Side-chain variation in a nanobody against nitrate reductase

The target was nitrate reductase from Cyanobacteriota, possibly a single domain of the enzyme.

Target sequence: MNLFSQSRPKPNLAALQQIKTWVYDLLKLDPDIGISVSQLQCKEPDCPPIETVITILSQPAQQYKIHKALDDVEQVDLIRLFQTE

Starting nanobody, numbered sequentially along the chain: QLQLVESGGGLVQAGGSMRLSCAASGTGIILGFGWHRQAPGKQRELVARIVAGLIRYDDSVKGRFTISRDNTKNTVYLQMNSLKVEDTAVYYCAALWVDAESPKIQPPYWGQGTQVTVSS

Computed backbone of the complex, before any changes:
Amino acid sequence: MNLFSQSRPKPNLAALQQIKTWVYDLLKLDPDIGISVSQLQCKEPDCPPIETVITILSQPAQQYKIHKALDDVEQVDLIRLFQTE
Amino acid sequence: QLQLVESGGGLVQAGGSMRLSCAASGTGIILGFGWHRQAPGKQRELVARIVAGLIRYDDSVKGRFTISRDNTKNTVYLQMNSLKVEDTAVYYCAALWVDAESPKIQPPYWGQGTQVTVSS
């Protein structure tokens, strides 16, 4: 058993690119600012929750979390996320 | 319907300061605000933008202008310091807005504009 094995699902590259496109458009983000999108998995064996983490590499960096798998993220999820208060 | 009302413009001496305000009212989800300006005979240009806590300034105003927002009042501000004659323009507030029942970004709403005149 490899204790350091990745247990996270592989991200869908098309879905990842779609999320980045939506973030650039929604935030009118300078194209020189990078975006990182990652999917995290619950470590417990019977825990289904997956979350998508979006990091905007501004100064300071901004991080946002969506309690959905990367493949399930829709534009409305990002809209709700970015209306922060 | 979203409405934007700018205020705070006027005449100011070069080197002086002025604060613009823009109050938003109506329905919808506001993701952010921006200030643009249009000098006579020129195209409208971005001055400052704040979207989801991310701030951008045009290079010509960095260090002199500060954008901020008060989400409890749906209001955006532009603090303008060390004003120069070339800052003379009509300043427009814009909102990046989404209809709560549609997940698509709507065209920006624009205010009527407020004149800022900087005299030497």

All structures and outcomes described here were computed predictions, unverified by measurement.

The first trial, L54→S in CDR2 with I105→E in CDR3, was flagged for a possible loss of predicted affinity. Neither the variant nor the starting binder could be placed reliably on the target, so no contacts explained the difference. Both edits exchanged a hydrophobic side chain for a polar one, which is generally harder to bury. The starting design remained the template, the best design so far and the basis for the next edits.

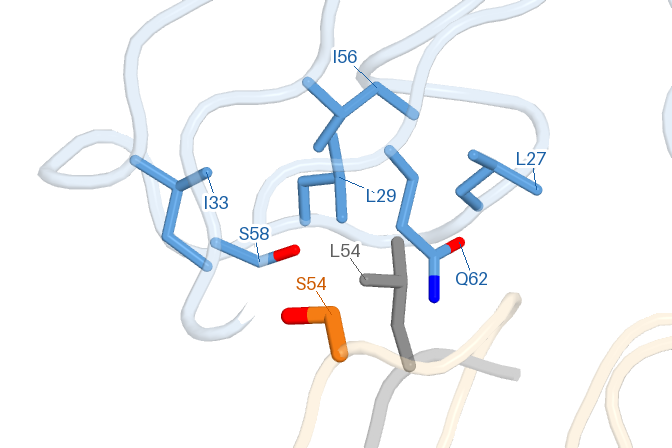
The binder's L54→S edit, with the old side chain in gray, the new one in orange, and target residues L27, L29, I33, I56, S58 and Q62 in blue. These views use one predicted model apiece and draw its polar contacts as dashes; the text follows the consensus of the predictions, so the two can differ.

Calculations indicated that L54→W with P103→L favored complex formation, and the binder now took up a defined pose. Its W54 lay against target L27, L29, I56, S58 and Q62 and hydrogen-bonded to target Y64, while L103 in CDR3 rested on target V76. Each loop thus brought a nonpolar side chain to nonpolar target surface, a plausible source of the gain, although their shares could not be separated. Both edits entered the template.

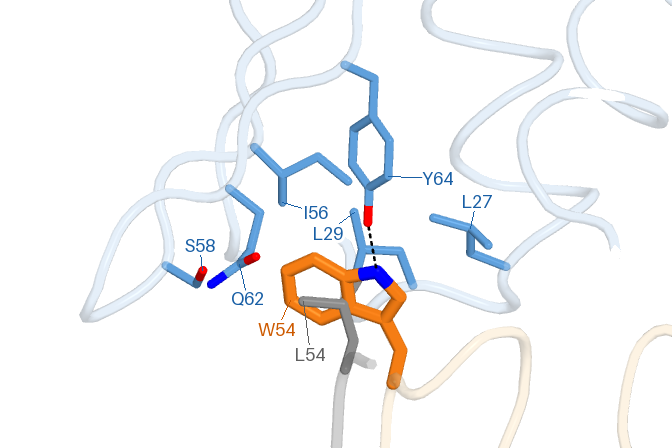
The binder's L54→W edit with target L27, L29, I56, S58, Q62 and Y64.

In terms of predicted binding, the CDR3 edits L96→G and L103→R made the binder inferior to the template. The two leucines had lain against target K28 and V76, respectively, and the variant had no dependable pose. Glycine removed a side chain and may have loosened the loop, while arginine brought charge to a nonpolar contact. Either could have been responsible.

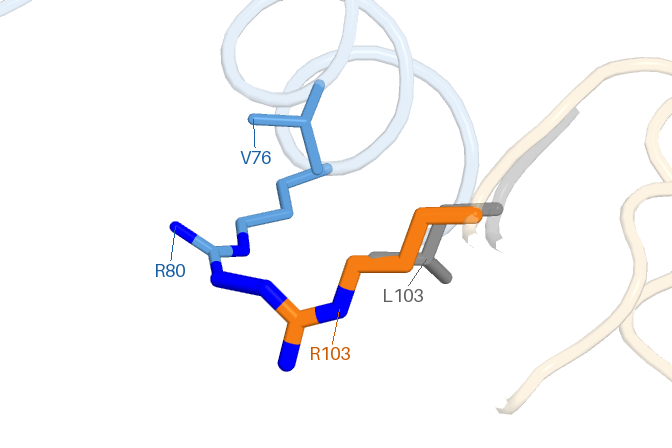
The binder's L103→R edit with target V76 and R80.

The pair L31→I and L96→I registered as probably neutral for predicted affinity. Binder residue 31, in CDR1, shifted from target Q83 to L26, and I96 only grazed target K28, where leucine had packed. Binder N71 also lost its contact with target T84. Both edits preserved size and hydrophobicity, which may explain the tolerance. The template was unchanged.

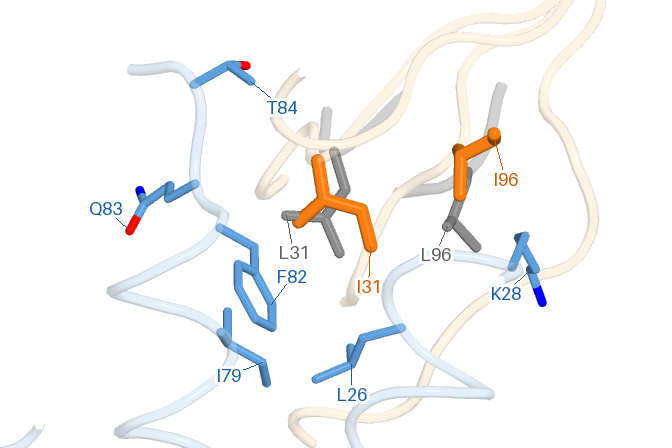
The binder's L31→I and L96→I edits with target L26, K28, Q83 and T84.

By calculation, L31→Y with R56→K was neutral toward complex formation. Like isoleucine before it, Y31 leaned on target L26 instead of Q83. In CDR2, R56 had only brushed target K28, D30 and P31, and lysine made no lasting contact. Binder A52 gained a contact with target E85 as N71 lost target T84. Position 31 apparently had room for an aromatic ring, but neither edit was kept.

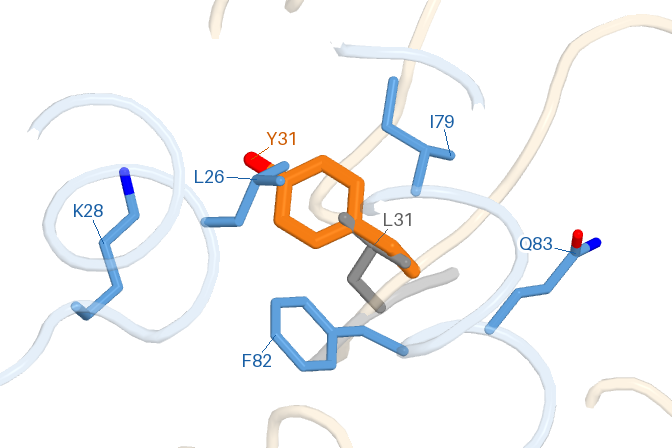
The binder's L31→Y edit with target L26, K28, I79, F82 and Q83.

With L31→K and L96→Q, the binder was predicted to be far inferior to the template. The leucines had met target Q83 and K28, respectively, and no reliable pose survived their replacement. Since isoleucine had been tolerated at both positions, added charge or polarity was the likely cause, though the trial did not show which site mattered more.

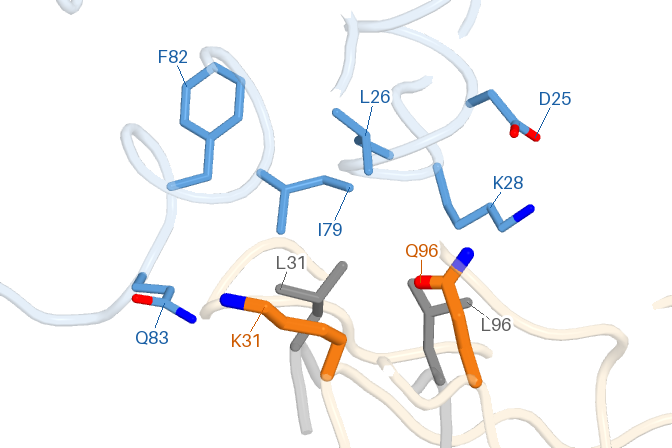
The binder's L31→K and L96→Q edits with target L26, K28, F82 and Q83.

The combination of L96→I and I105→P was flagged for a large gain in predicted affinity. Binder I96 kept leucine's contact with target K28. Whereas I105 had rested on target L26, proline lay against Q75 and I79 on a target helix, and binder V51 gained a contact with target K28. Proline restricts the backbone and may have steadied CDR3 in a suitable shape. The earlier neutral trial containing I96 pointed toward proline as the main contributor, without isolating it. Both edits were carried into the template.

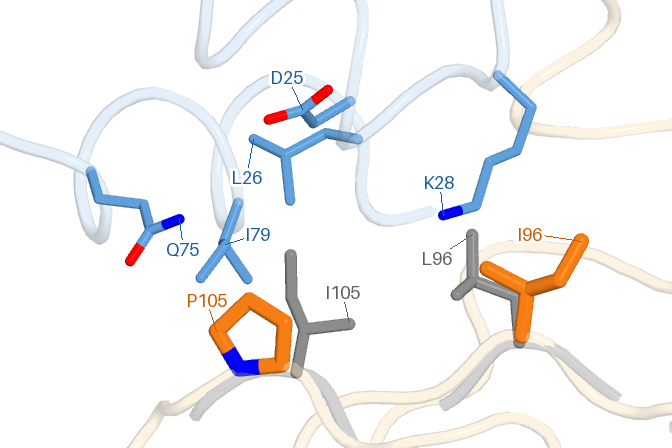
The binder's I105→P and L96→I edits with target L26, K28, Q75 and I79.

Calculations indicated that I29→L with P105→N strongly disfavored complex formation. Binder residue 29, in CDR1, met target Q83 with either side chain. The clearer change was at 105, where asparagine gave up proline's packing against target Q75 and I79 and only skimmed D25, L26 and Q75. A flexible, polar residue probably replaced the compact ring poorly, although a cost from L29 in the binder could not be excluded.

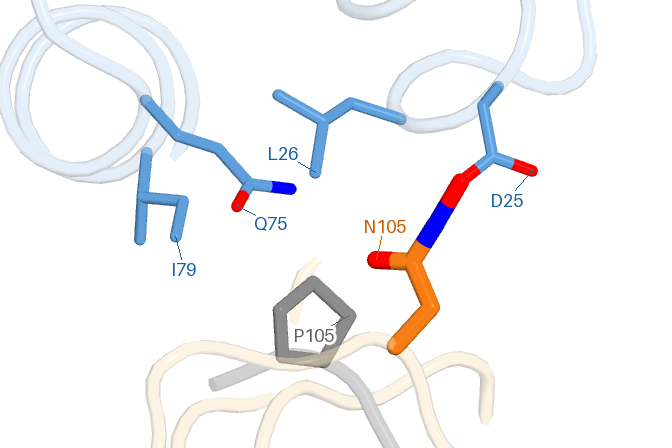
The binder's P105→N edit with target D25, L26, Q75 and I79.

In modelled binding, V51→A with P105→A left the binder on par with the template. In CDR2, V51 had packed against target L27 and K28, whereas alanine scarcely reached L27. Residue 105 moved from target Q75 and I79 to D25 and L26. Binder W54 lost target L27 and I56, but L31 gained target L27, and R49 traded packing against target K28 for a hydrogen bond to its backbone and a salt bridge with target D30. These gains may have offset the losses. The template was retained.

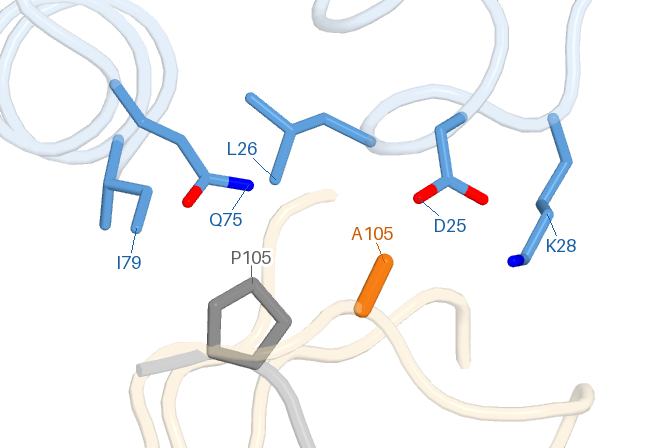
The binder's P105→A edit with target D25, L26, K28, Q75 and I79.

For L31→K with L103→V, the prediction was a large loss of affinity. Binder L31 had contacted target L26 and Q83, and L103 had contacted target V76, but the variant could not be positioned with confidence. This repeated the earlier result with K31, suggesting that charge was poorly accommodated beside target L26. The shorter valine may also have contributed.

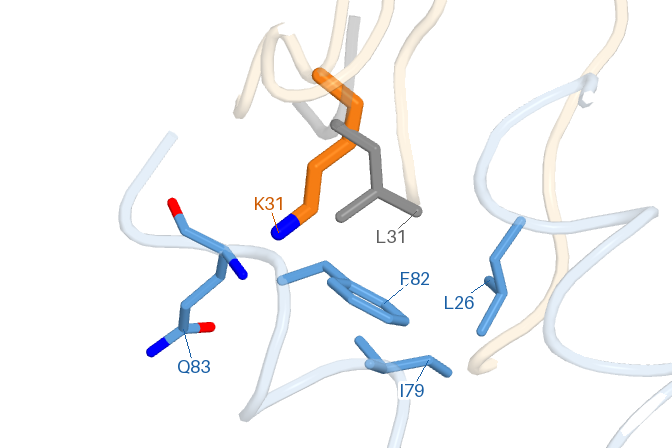
The binder's L31→K edit with target L26, I79, F82 and Q83.

The edits I29→F and V51→I were calculated to disfavor complex formation strongly. Binder residue 29 still lay against target Q83, and residue 51 against target L27 and K28, so the contacts did not explain the result. Both side chains grew, which made crowding one possibility.

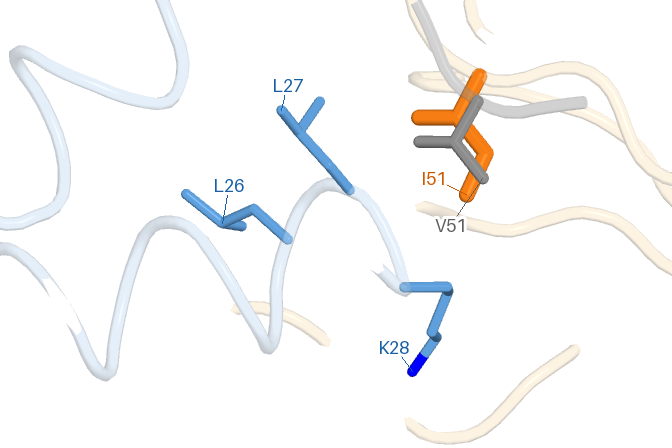
The binder's V51→I edit with target L26, L27 and K28.

In expected binding, the CDR2 edits R49→Q and A52→L made the binder far inferior to the template. Glutamine kept arginine's contact with target K28 and added a hydrogen bond to its backbone. Leucine kept alanine's contact with target F82 and also reached L27. However, binder W54 lost its hydrogen bond to target Y64. The bulkier residue 52 may have displaced the loop, or the charge at 49 may have been missed. Added local contacts were evidently no guarantee of a better overall fit.

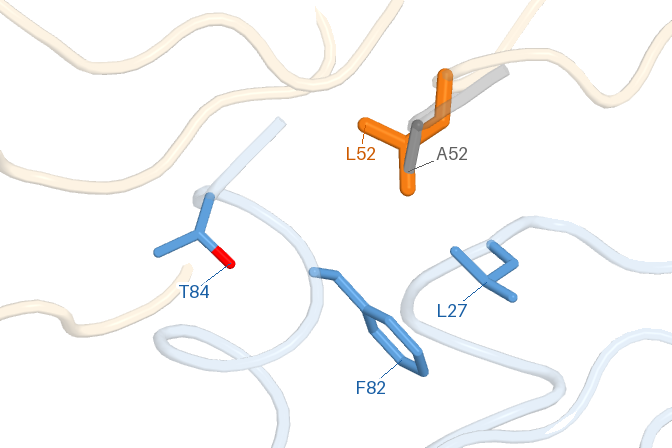
The binder's A52→L edit with target L27, F82 and T84.

The trial of W54→L with R56→L was flagged for a possible gain in predicted affinity. Of tryptophan's broad set of contacts, L54 retained only target I56 and Q62. Binder R56 had grazed target D30 and P31, and L56 had no stable partner. Elsewhere in CDR2, R49 gained a hydrogen bond to the backbone of target L27, while A52 packed against that leucine and hydrogen-bonded through its own backbone to target Y64. Binder V51 lost target K28, and P105 lost target Q75. The smaller residue 54 may have let the loop seat better in this background, though its effect was not separated from that of L56. Both edits joined the template, returning position 54 to its starting residue.

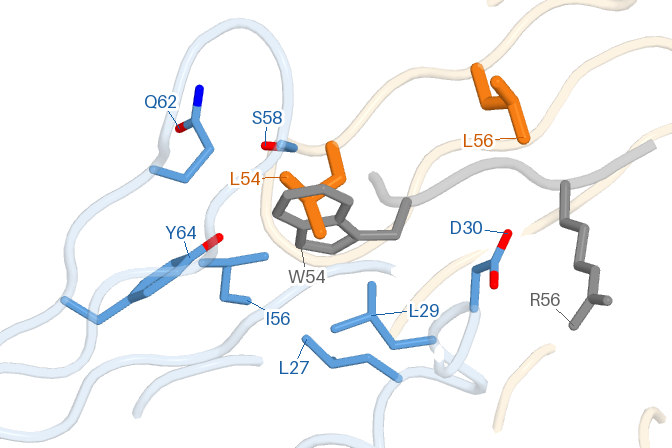
The binder's W54→L and R56→L edits with target L27, D30, I56, Q62 and Y64.

Calculations indicated that R49→F with L103→F disfavored complex formation. Binder F49 lay against target L29, but its ring could not replace arginine's hydrogen bond to the backbone of target L27. Where L103 had fitted against target V76 and I79, F103 only skimmed Q75 and I79. Binder A52 also lost target L27. The rigid rings seemed to offer extra hydrophobic surface at the expense of fit.

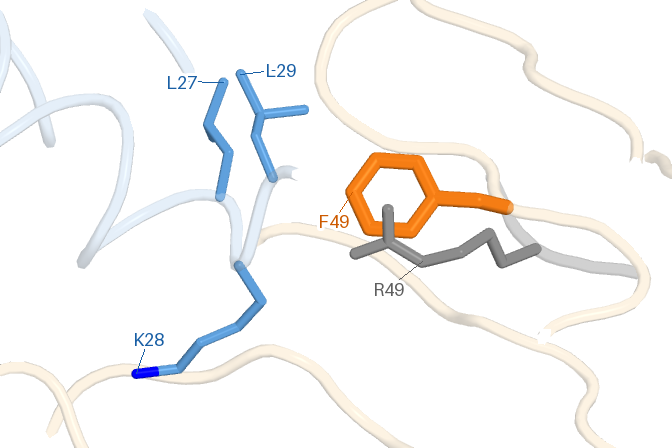
The binder's R49→F edit with target L27, K28 and L29.

With L103→G and P105→V, predicted binding fell far below that of the template. Glycine gave up leucine's packing against target V76 and I79, leaving faint contact with Q75 and I79. Valine met target D25 and L26, as proline did in this template. The hydrogen bonds from binder R49 to target L27 and from binder Q106 to target K28 disappeared, along with the contact between A52 and target L27. Altered CDR3 flexibility may therefore have disturbed CDR2 as well.

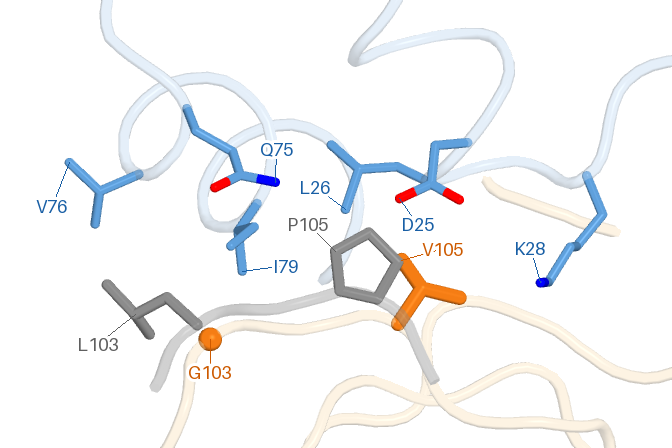
The binder's P105→V and L103→G edits with target D25, L26, V76 and I79.

The pair L103→E and Q106→P was flagged for a large loss of predicted affinity. Glutamate left target V76 and I79 and hardly reached Q75, while P106 in CDR3 preserved the backbone hydrogen bond to target K28. Binder A52 no longer packed against target L27 or Y64. A carboxylate is costly to bury against nonpolar side chains, although backbone strain from proline was also possible.

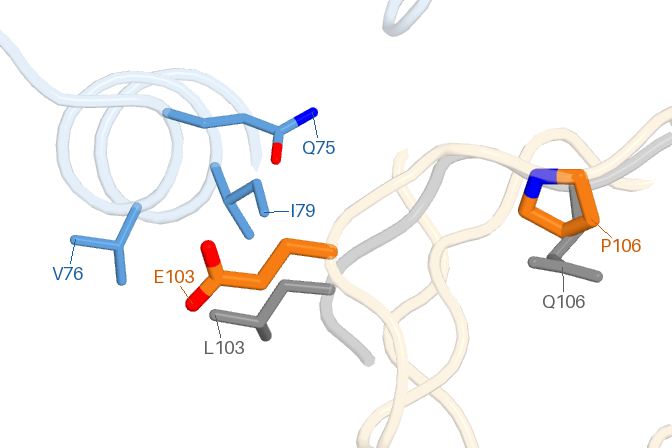
The binder's L103→E and Q106→P edits with target Q75, V76 and I79.

By calculation, G53→H with P105→V strongly disfavored complex formation. In CDR2, G53 had lightly touched target Q62 and E85, and histidine made similarly faint contact with Q62, Y64 and T84. Residue 105 stayed on target D25 and L26. Binder L54 gained target L27, but R49 and A52 lost their hydrogen bonds to target L27 and Y64, respectively, and A52 lost its packing against L27. The loop may have needed glycine's conformational freedom, yet two of these losses had also accompanied V105 before, so valine was suspect too.

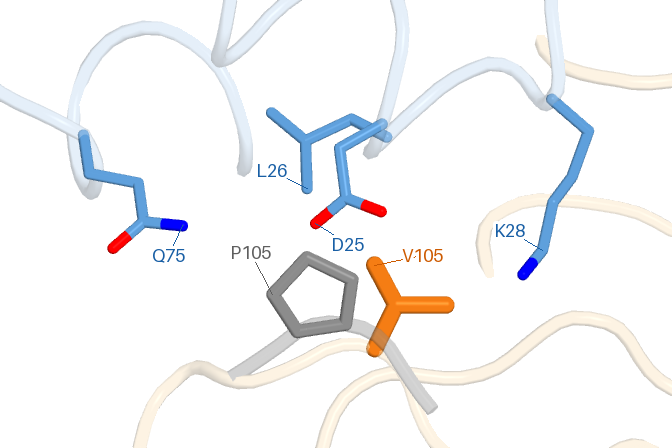
The binder's P105→V edit with target D25, L26, K28 and Q75.

In terms of predicted binding, L103→K with Q106→M left the binder on par with the template. Lysine only brushed target Q75, V76 and I79, in place of leucine's closer fit to the latter two. Methionine kept the hydrogen bond to target K28, as expected of a bond made by the backbone. Close packing at 103 was therefore not indispensable here. Lysine's aliphatic stem may have partly substituted for leucine, or methionine may have compensated. Neither edit was kept.

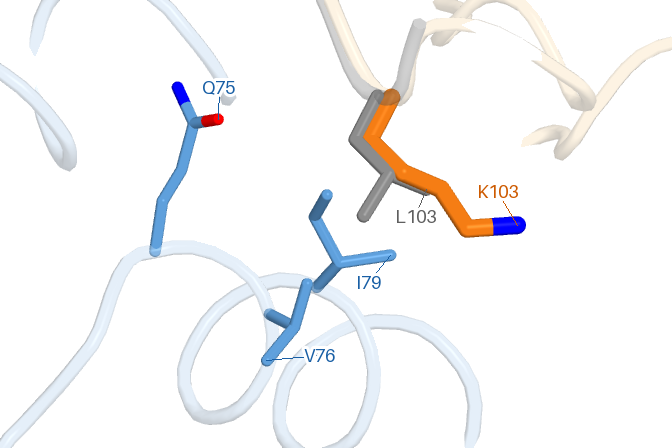
The binder's L103→K edit with target Q75, V76 and I79.

The best design overall was the template established by W54→L and R56→L. It differed from the start by R56→L, L96→I, P103→L and I105→P, had a confidently modelled interface, and was predicted to bind far better.

Final sequence: QLQLVESGGGLVQAGGSMRLSCAASGTGIILGFGWHRQAPGKQRELVARIVAGLILYDDSVKGRFTISRDNTKNTVYLQMNSLKVEDTAVYYCAAIWVDAESLKPQPPYWGQGTQVTVSS

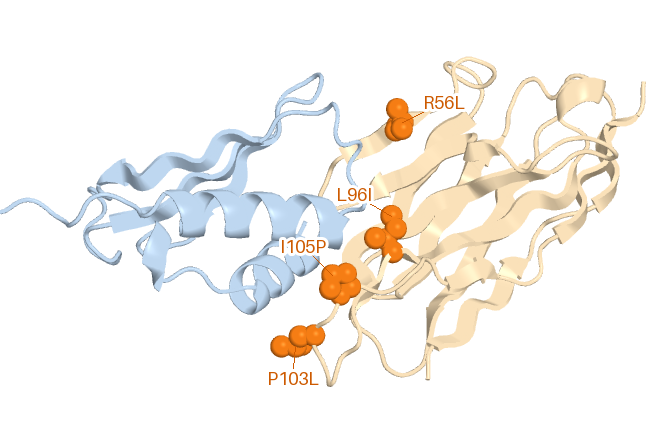
The whole final complex, with the target in pale blue, the binder in pale orange, and side chains that differ from the start as orange spheres.

The predictions favored a binder that covered the target's nonpolar surface with modestly sized side chains and a few hydrogen bonds involving backbone atoms. In CDR1, I29 met target I79 and Q83, and L31 met target L26, F82 and Q83, with isoleucine or tyrosine tolerated at 31 in an earlier template. In CDR2, the favored arrangement had R49 bonded to the backbone of target L27, small residues at 51 to 53, and L54 against target I56 and Q62. Binder V51 and A52 both covered target L27, and A52 also met target F82 and bonded to Y64. In CDR3, the predictions favored isoleucine at 96, V98 against target I79, L103 against target V76 and I79, proline or alanine at 105 beside target D25 and L26, and a backbone bond from residue 106 to target K28.

Because the edits came in pairs, the features to avoid remained inferences. The predictions disfavored designs with lysine at binder position 31, leucine or phenylalanine at 29, a replacement for R49, added bulk at 51 to 53, glycine or glutamine at 96, or glutamate, asparagine or valine at 105. At 103, no replacement for leucine came with a predicted gain, and only the lysine variant held level.